Shaping an antibody against an XRE-family transcriptional regulator

A histidine near the end of the target sat at the centre of the site, offering a ring to pack against and atoms for hydrogen bonding. The target was an XRE-family transcriptional regulator from Allomeiothermus silvanus, possibly just one domain of it, and the binder was an antibody Fv. All structures and binding outcomes described here were computed, and none was measured.

The target sequence: MYTMAASAGQIEYHFGKFLRHIREKYKFTQEDVARIIDKSTAYVSNAENGKLGADKIAAIIEAFIDHFLS

The starting heavy and light chains: VH: QVQLVQSGAEVKKPGSSVKVSCKASGGDFRLSPFIWVRQAPGQGLEWMGRIVPVPDITNYAQKFQGRVTITADKSTTTAYMELSSLRSEDTAVYYCARAYLATPKVRLYDWGQGTLVTVSS VL: DIQMTQSPSTLSASVGDRVTITCRASQSISKYLAWYQQKPGKAPKLLIYKASNLQSGVPSRFSGSGSGTEFTLTISSLQPDDFATYYCQQLFNGINTFGQGTKLEIK

Folding the sequences together gives this model.
């Protein structure tokens, strides 16, 4: 039986899904995003799957928007 | 380190078009935003448009919408700006600039040397 | 497009003066504003990013403030090297308009 640490995990999950959504909308690969933030492709994959802290995922989203969309 | 080399100066007649090239060396061409900015003699900076070469995202200032076309050729790592229906007030130095990667808090650019376009009868 | 209006267009000042240049946006741009210095024949040099953050290597006499629609660039004690033209640029959306510039001249 799993425990519901749900509110923190839910935030990371939603941020990760949003990052994946905007990346796929503009047809960027995870590798593309990794290059603009100077991290590994695995780091981006972990972010999209909610496996990083919410602050780190939000920072990736901000960097994506700042670099490509603003 | 990115180095941008622009095409040479041009003299054009009103009503014609000009296409300025911006050859990039070094860096990652396809992921870097490129902007085009012009400056008329004694005047301020005027943002014209930008492109992200892959996946080819473009944005143009409303003033130039319909007259400007910005493109990129990743095989030659060259960005282009074409301005049509030229008028005398389009006389300016045209600059390309390339945004640095991995600087999300800072909007730094490497600038080309500029291309003087003179529009006169 | 978001209009950026600078004031004054020209400012005369003496070495040692405190000077303030303002920039107004036609709609809120949050804090997505940069300040640049440009000297004749040179590319613009970034001074301030995100309204108030001093770029590395820029003297601490430069500062920026504001958010929303009103922004200021302040030089606390003007030096000879500071006579130049100053531009704001909004970076809120994908069309990054400049202000028209403020020429800072020696009195």
């Amino acid at each position: 039986m799993y425990t519901m640490a749900a509110s923190a995990g839910q935030i990371e999950y939603h941020f990760g899904k949003f990052l994946r959504h905007i990346r796929e909308k503009y047809k960027f690969t995870q590798e593309d995003v990794a290059r603009i933030i100077d991290k590994s492709t695995a780091y981006v994959s972990n972010a999209e799957n909610g496996k990083l802290g919410a602050d780190k995922i939000a920072a990736i989203i901000e960097a994506f928007i700042d670099h490509f969309l603003s | 380190q990115v180095q941008l080399v622009q095409s040479g100066a041009e003299v054009k007649k009103p009503g014609s078009s000009v296409k300025v090239s911006c050859k990039a060396s070094g860096g990652d061409f396809r992921l870097s935003p490129f902007i085009w900015v012009r400056q008329a003699p004694g005047q301020g900076l005027e943002w014209m448009g930008r492109i992200v070469p892959v996946p080819d995202i473009t944005n143009y200032a409303q003033k130039f919408q319909g007259r400007v076309t910005i493109t990129a050729d990743k095989s030659t790592t060259t960005a282009y700006m074409e301005l049509s229906s030229l008028r005398s007030e389009d006389t300016a130095v045209y600059y390309c600039a390339r945004a640095y990667l991995a600087t999300p808090k800072v909007r730094l650019y490497d600038w080309g040397q500029g291309t003087l376009v003179t529009v006169s009868s | 497009d978001i209009q950026m209006t600078q004031s004054p267009s020209t400012l005369s000042a003496s070495v040692g003066d405190r000077v303030t240049i303002t920039c107004r946006a036609s709609q809120s741009i949050s804090k997505y504003l940069a300040w640049y210095q440009q000297k004749p024949g040179k590319a613009p040099k970034l001074l301030i990013y995100k309204a108030s953050n001093l770029q590395s290597g820029v003297p601490s006499r430069f500062s920026g403030s504001g958010s929303g629609t009103e922004f200021t660039l302040t030089i606390s004690s003007l030096q000879p090297d500071d006579f130049a033209t100053y531009y704001c640029q909004q970076l809120f959306n994908g069309i990054n308009t400049f202000g028209q510039g403020t020429k800072l001249e020696i009195k």

Numbering ran sequentially along each chain, without an antibody scheme. The histidine was target His67, flanked in its helix by Asp66 and Phe68, with Ser70 ending the chain. Heavy Pro33 and Leu101 packed against it, and heavy Arg50 hydrogen-bonded to the Phe68 backbone. Nearby, heavy Asp28 and Arg30 paired with target Arg35 and Asp32, while heavy CDR2 covered target Tyr26 and Phe28. A script chose the substitutions, building each variant on the current lead.

With heavy G27R and light N96H, the modelled interface improved. Heavy position 27 had no steady contact before or after, and light 96 only grazed target Ser70. Elsewhere, heavy Arg50 gained a bond to the Ser70 backbone, light Lys31 paired with target Glu62, and heavy Arg30 no longer crowded the like-charged target Arg35. Any benefit seemed indirect. This became the current lead.

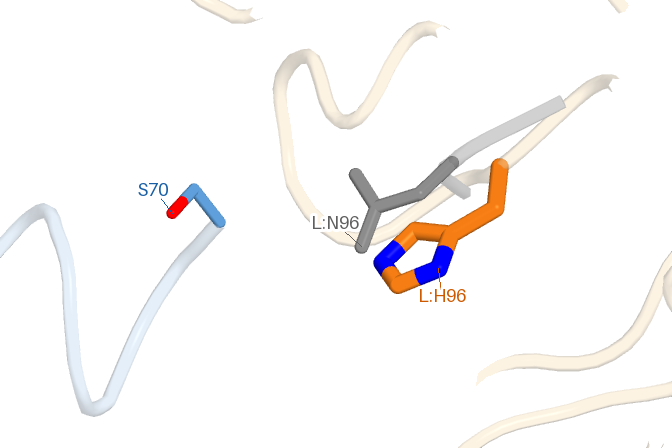
Light N96H beside target Ser70, with the old side chain gray, the new one orange and the target's residues blue. Each close-up shows one of several predicted models, with close polar atoms joined by dashes; the text goes by what most predictions agree on, which may be fewer bonds.

Heavy R30K/P33Y/R50K brought a large predicted loss, and the antibody could not be placed reliably. The old residues had held target Asp32, His67 and the backbone of Phe68 and Ser70. Lysine kept arginine's charge but lacked its broad hydrogen-bonding group, and tyrosine may have been too bulky for proline's place.

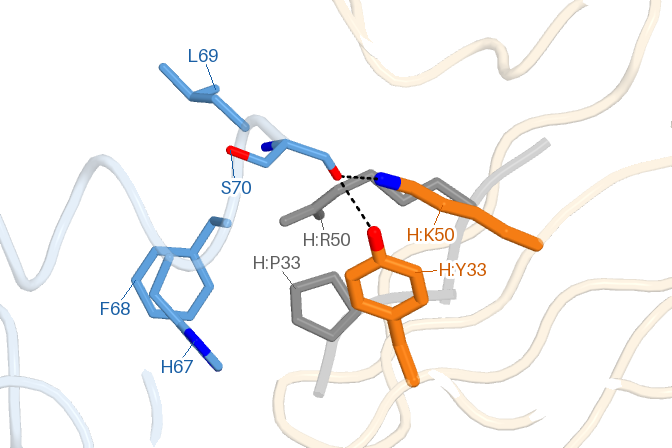
Heavy R50K and P33Y near target His67, Phe68, Leu69 and Ser70.

For heavy D28Y/R50L, the modelled interface deteriorated sharply, again with no trustworthy arrangement. Tyrosine could not reproduce the salt bridge to target Arg35, nor could a leucine side chain hydrogen-bond to the target backbone. Either might have mattered.

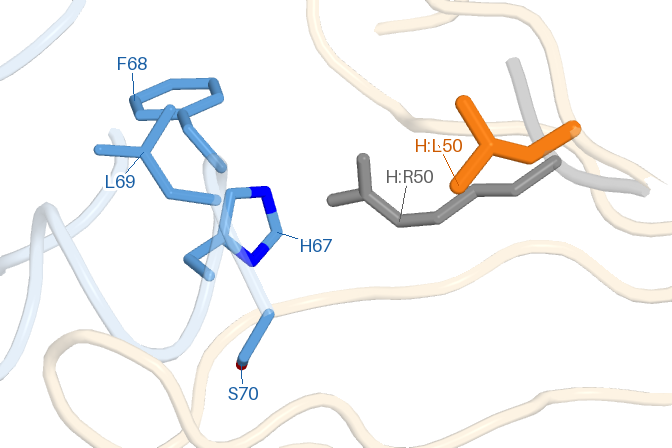
Heavy R50L, laid onto the earlier design's pose, near target His67, Phe68, Leu69 and Ser70.

Heavy L31I/R50V with light L91N produced a large predicted loss and left the binding position uncertain. Heavy Leu31 had nestled among target Phe28, Asp32, Arg35, Ile36 and Phe68, where isoleucine's earlier branching might have fitted poorly. But heavy Arg50 was also gone, and light Leu91, which had brushed target Ser70, had turned polar.

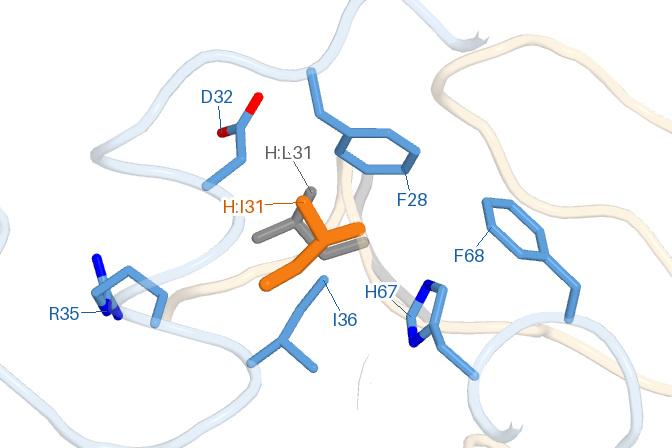
Heavy L31I among target Phe28, Asp32, Arg35, Ile36, His67 and Phe68.

Heavy R107K with light L91F gave a predicted gain. The lysine lost arginine's bond to the target Asp66 backbone, but the phenylalanine rested against target Ser70, which leucine had hardly reached, and light His96 bonded to that serine's backbone. A snugger fit around the chain end was a plausible reason, though neither substitution was tested alone. Both were carried forward.

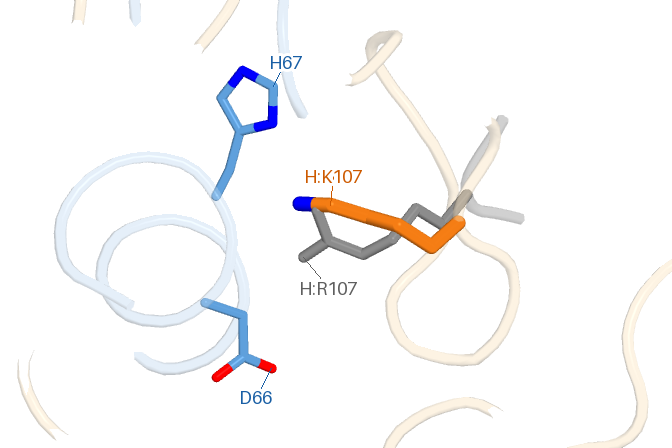
Heavy R107K beside target Asp66 and His67.

The modelled interface deteriorated with heavy D28G/L31S/L101G. The glycines gave up the salt bridge to target Arg35 and the packing on His67. Heavy Ser31 hydrogen-bonded to target Asp32 and Arg35, but lacked the backbone bond to His67 seen with leucine. The new polar contacts apparently did not make up for three smaller side chains.

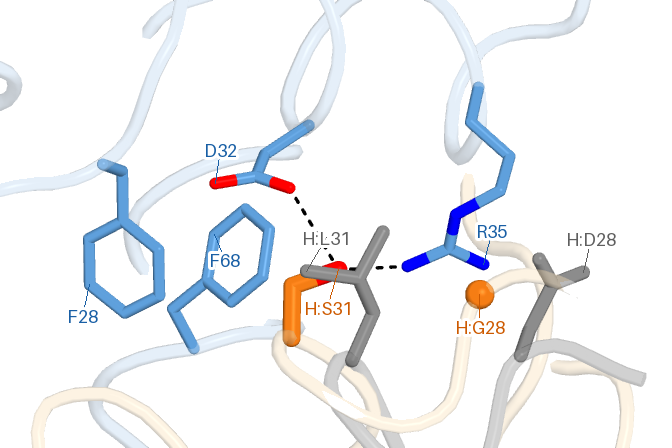
Heavy L31S and D28G near target Phe28, Asp32, Arg35 and Phe68.

Heavy V54I with light G94L led to a large predicted loss. Heavy 54 only skimmed target Phe28 either way. Light Gly94 had bonded backbone to backbone with target Leu69, whereas leucine merely packed there. The antibody shifted, and light Tyr32 lost hold of target Asp66 and Ser70. Perhaps that close backbone approach needed glycine's small size or flexibility.

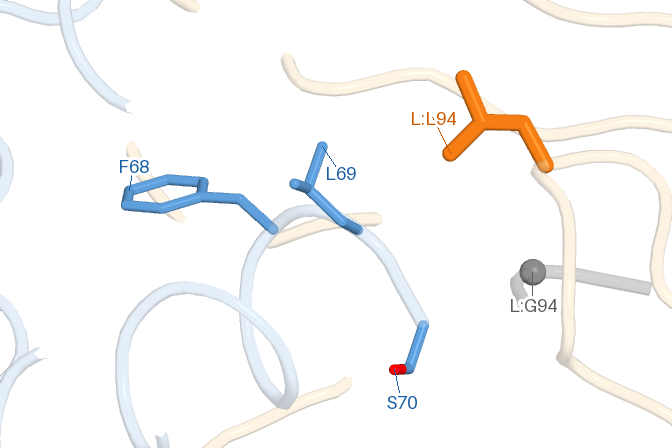
Light G94L near target Phe68, Leu69 and Ser70.

With heavy R27G/P55N/L101R, the modelled interface improved. Position 27 returned to glycine, giving up only a faint touch on target Arg35. Heavy Asn55 kept proline's packing on target Phe28 and added a bond to the Tyr26 backbone. Heavy Arg101 still packed on target His67, but also hydrogen-bonded to it and formed a salt bridge with Asp66, while heavy Lys107 engaged the backbone of both. Adding polar bonds while keeping that packing probably helped. This became the current lead.

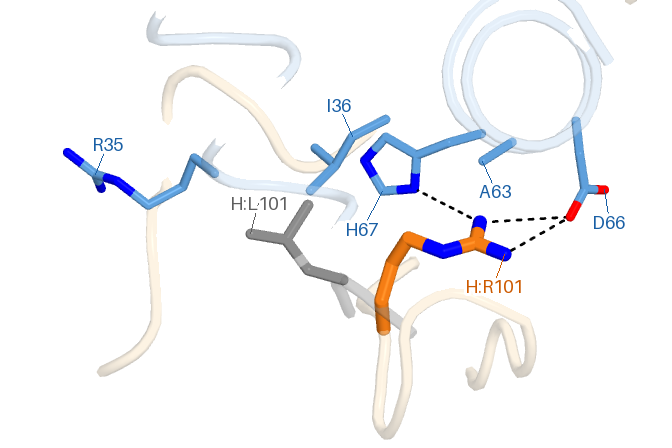
Heavy L101R among target Arg35, Ile36, Ala63, Asp66 and His67.

Heavy A99Y/R101Y left the modelled interface about level. Heavy Tyr99 reached the target Ser70 backbone, where alanine had only brushed His67. Heavy Tyr101 traded the Asp66 salt bridge for packing across target Ile36, Ile37, Ala63 and His67, and heavy Lys107 lost its backbone bonds. The exchanges seemed to cancel, and the current lead stayed.

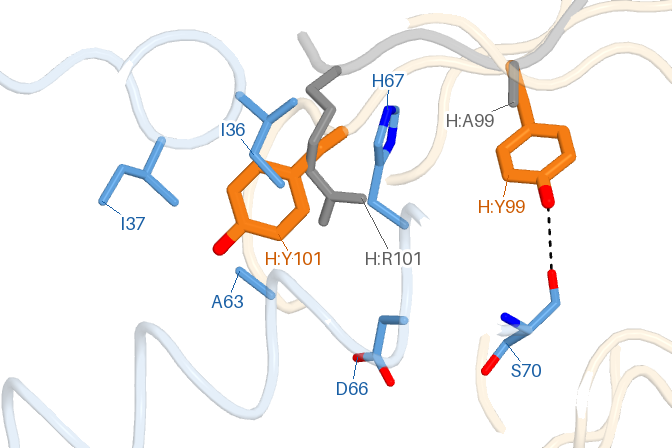
Heavy R101Y and A99Y near target Ile36, Ile37, Ala63, Asp66, His67 and Ser70.

A large predicted loss followed heavy P33F/R50T, with no dependable placement on the target. Phenylalanine may have crowded target His67, where proline had fitted, and threonine was probably too short to reach the Phe68 backbone as arginine had.

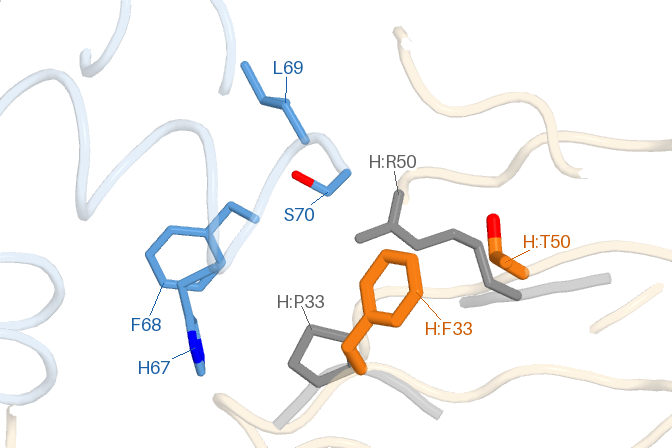
Heavy P33F and R50T near target His67, Phe68, Leu69 and Ser70.

Heavy R30H/P104G made little predicted difference and was not adopted. The salt bridge to target Asp32 dwindled to a touch, and the packing on target Ile37 vanished, while light Tyr32 regained a bond to target Asp66. Both lost contacts therefore looked dispensable.

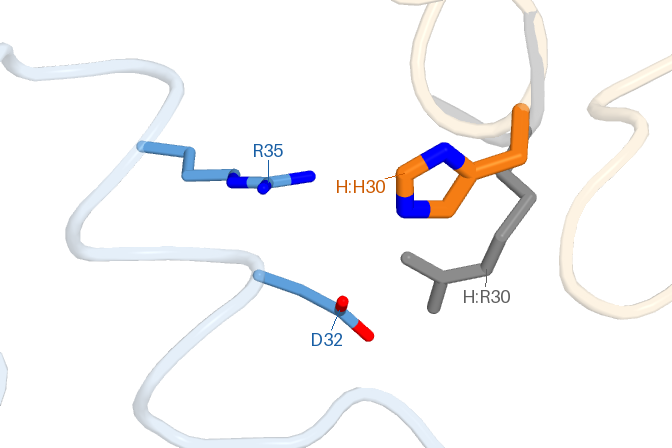
Heavy R30H beside target Asp32 and Arg35.

Under heavy D28E with light G94D, the modelled interface deteriorated. Glutamate preserved the salt bridge to target Arg35, but aspartate lost glycine's backbone bond to Leu69, and light Tyr32 came off Ser70. Suspicion again fell on replacing the glycine, although that change was not isolated.

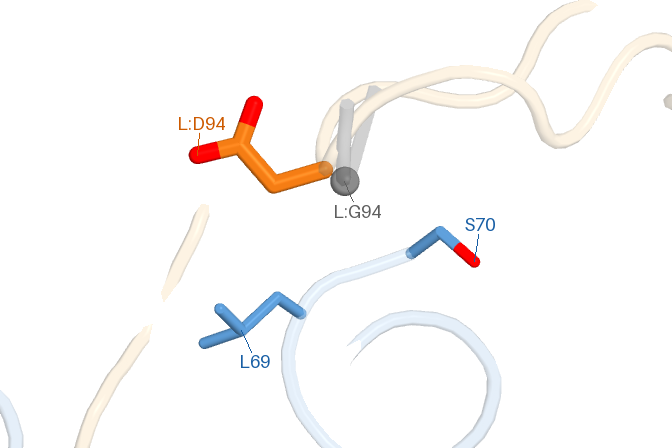
Light G94D beside target Leu69 and Ser70.

Heavy R50L/A99Y with light F91L caused a large predicted loss. Heavy Leu50 made no steady contact in place of arginine's bond to target Phe68, light Leu91 hardly reached Ser70, and the light Gly94 bond to Leu69 disappeared. Heavy Tyr99 packed on target His67, but the grip on the chain end appeared to have loosened.

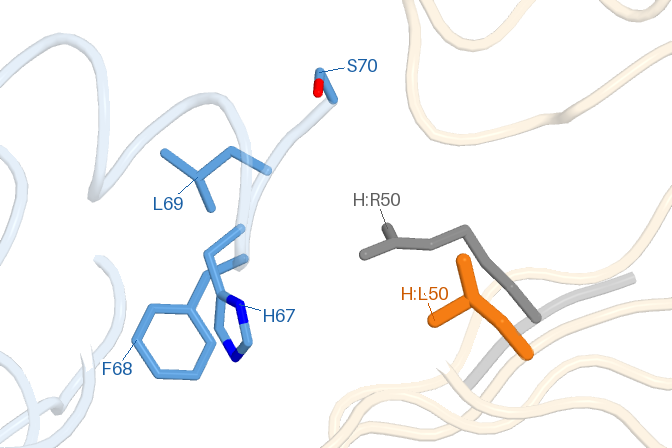
Heavy R50L near target His67, Phe68, Leu69 and Ser70.

Heavy I57N/P104A came out as a predicted loss. Isoleucine had covered target Tyr26 and Phe28, while asparagine held neither, and heavy Val52 and Asn55 also left Phe28. Heavy 104 moved its contact from target Ile37 to Glu62. Since glycine had been tolerated there, uncovering the aromatic patch was the likelier cause.

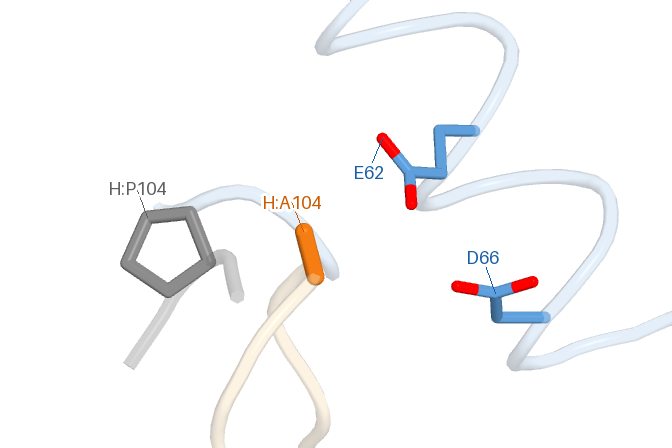
Heavy P104A near target Glu62 and Asp66, with the old binder laid onto the new pose.

The modelled interface deteriorated for heavy L31V with light Y49W. Valine kept the backbone bond to target His67 but packed on Ile36 instead of Arg35. Tryptophan, in the framework, lost tyrosine's packing and hydrogen bond with target Asp66. Heavy Arg101 and Lys107 also lost contacts with target His67, so the cause could not be narrowed to one position.

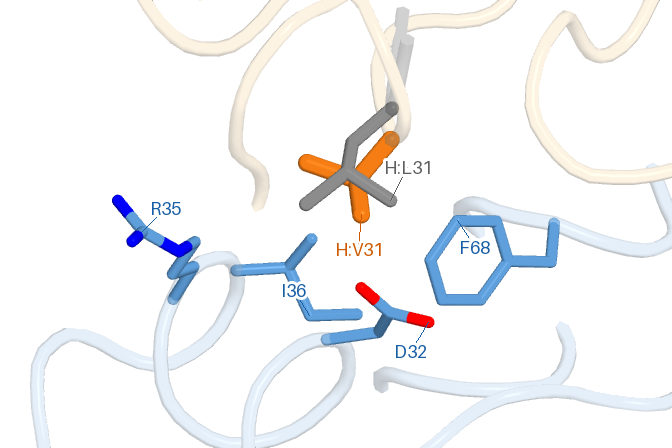
Heavy L31V among target Asp32, Arg35, Ile36 and Phe68.

With heavy K107L and light Y49G, the modelled interface held steady, and the current lead was retained. Leucine dropped lysine's bonds to the target Asp66 and His67 backbone, and glycine made no steady contact with Asp66. Heavy Arg50 gained bonds to the target His67 and Ser70 backbone, and light Tyr32 one to Asp66, possibly compensating. Neither replaced side chain seemed essential.

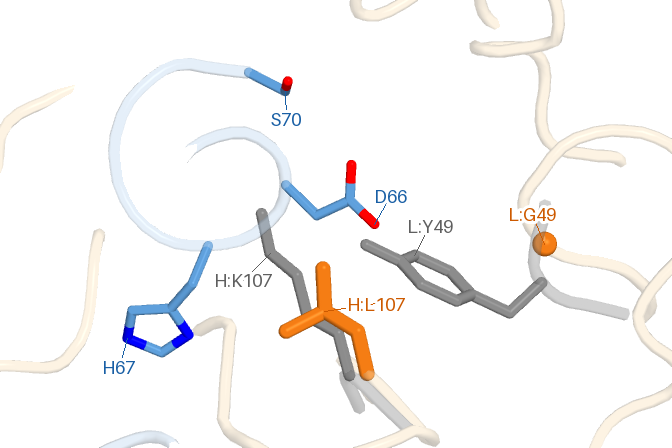
Heavy K107L and light Y49G near target Asp66, His67 and Ser70.

The best design overall was thus the one reached with heavy R27G/P55N/L101R. It differed from the start by heavy P55N/L101R/R107K and light L91F/N96H, a large predicted gain with a confidently modelled interface.

Its sequences: VH: QVQLVQSGAEVKKPGSSVKVSCKASGGDFRLSPFIWVRQAPGQGLEWMGRIVPVNDITNYAQKFQGRVTITADKSTTTAYMELSSLRSEDTAVYYCARAYRATPKVKLYDWGQGTLVTVSS VL: DIQMTQSPSTLSASVGDRVTITCRASQSISKYLAWYQQKPGKAPKLLIYKASNLQSGVPSRFSGSGSGTEFTLTISSLQPDDFATYYCQQFFNGIHTFGQGTKLEIK

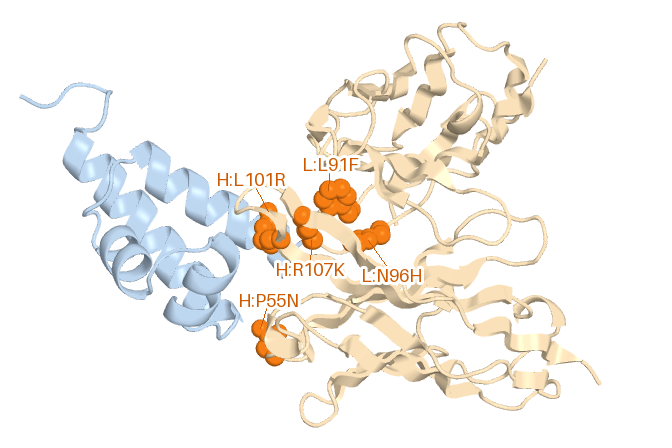
The whole final complex, with the target pale blue, the binder pale orange and the side chains that differ from the start as orange spheres.

The predictions favored, above all, a binder that held the target's end, from Asp66 to Ser70. That meant arginine at heavy 50 for the Phe68 backbone, glycine at light 94 for the Leu69 backbone, and phenylalanine at light 91 against Ser70. Every replacement of that arginine or glycine came with a predicted loss, always a large one for the arginine, though other substitutions accompanied each. Around target His67, the models favored compact proline at heavy 33 and a large side chain at heavy 101, either arginine or, alongside heavy Tyr99, tyrosine.

On the other flank, they favored leucine at heavy 31, an acid at heavy 28 facing target Arg35, and hydrophobic heavy Ile57 over target Tyr26 and Phe28, with heavy Asn55 bonding to the backbone. Heavy 30, 104 and 107 and light 49 appeared more forgiving. The changes to avoid, on these predictions, were replacing heavy Arg50, enlarging light Gly94 or heavy Pro33, shrinking heavy Leu31, and stripping the hydrophobic cover from the target's aromatic patch.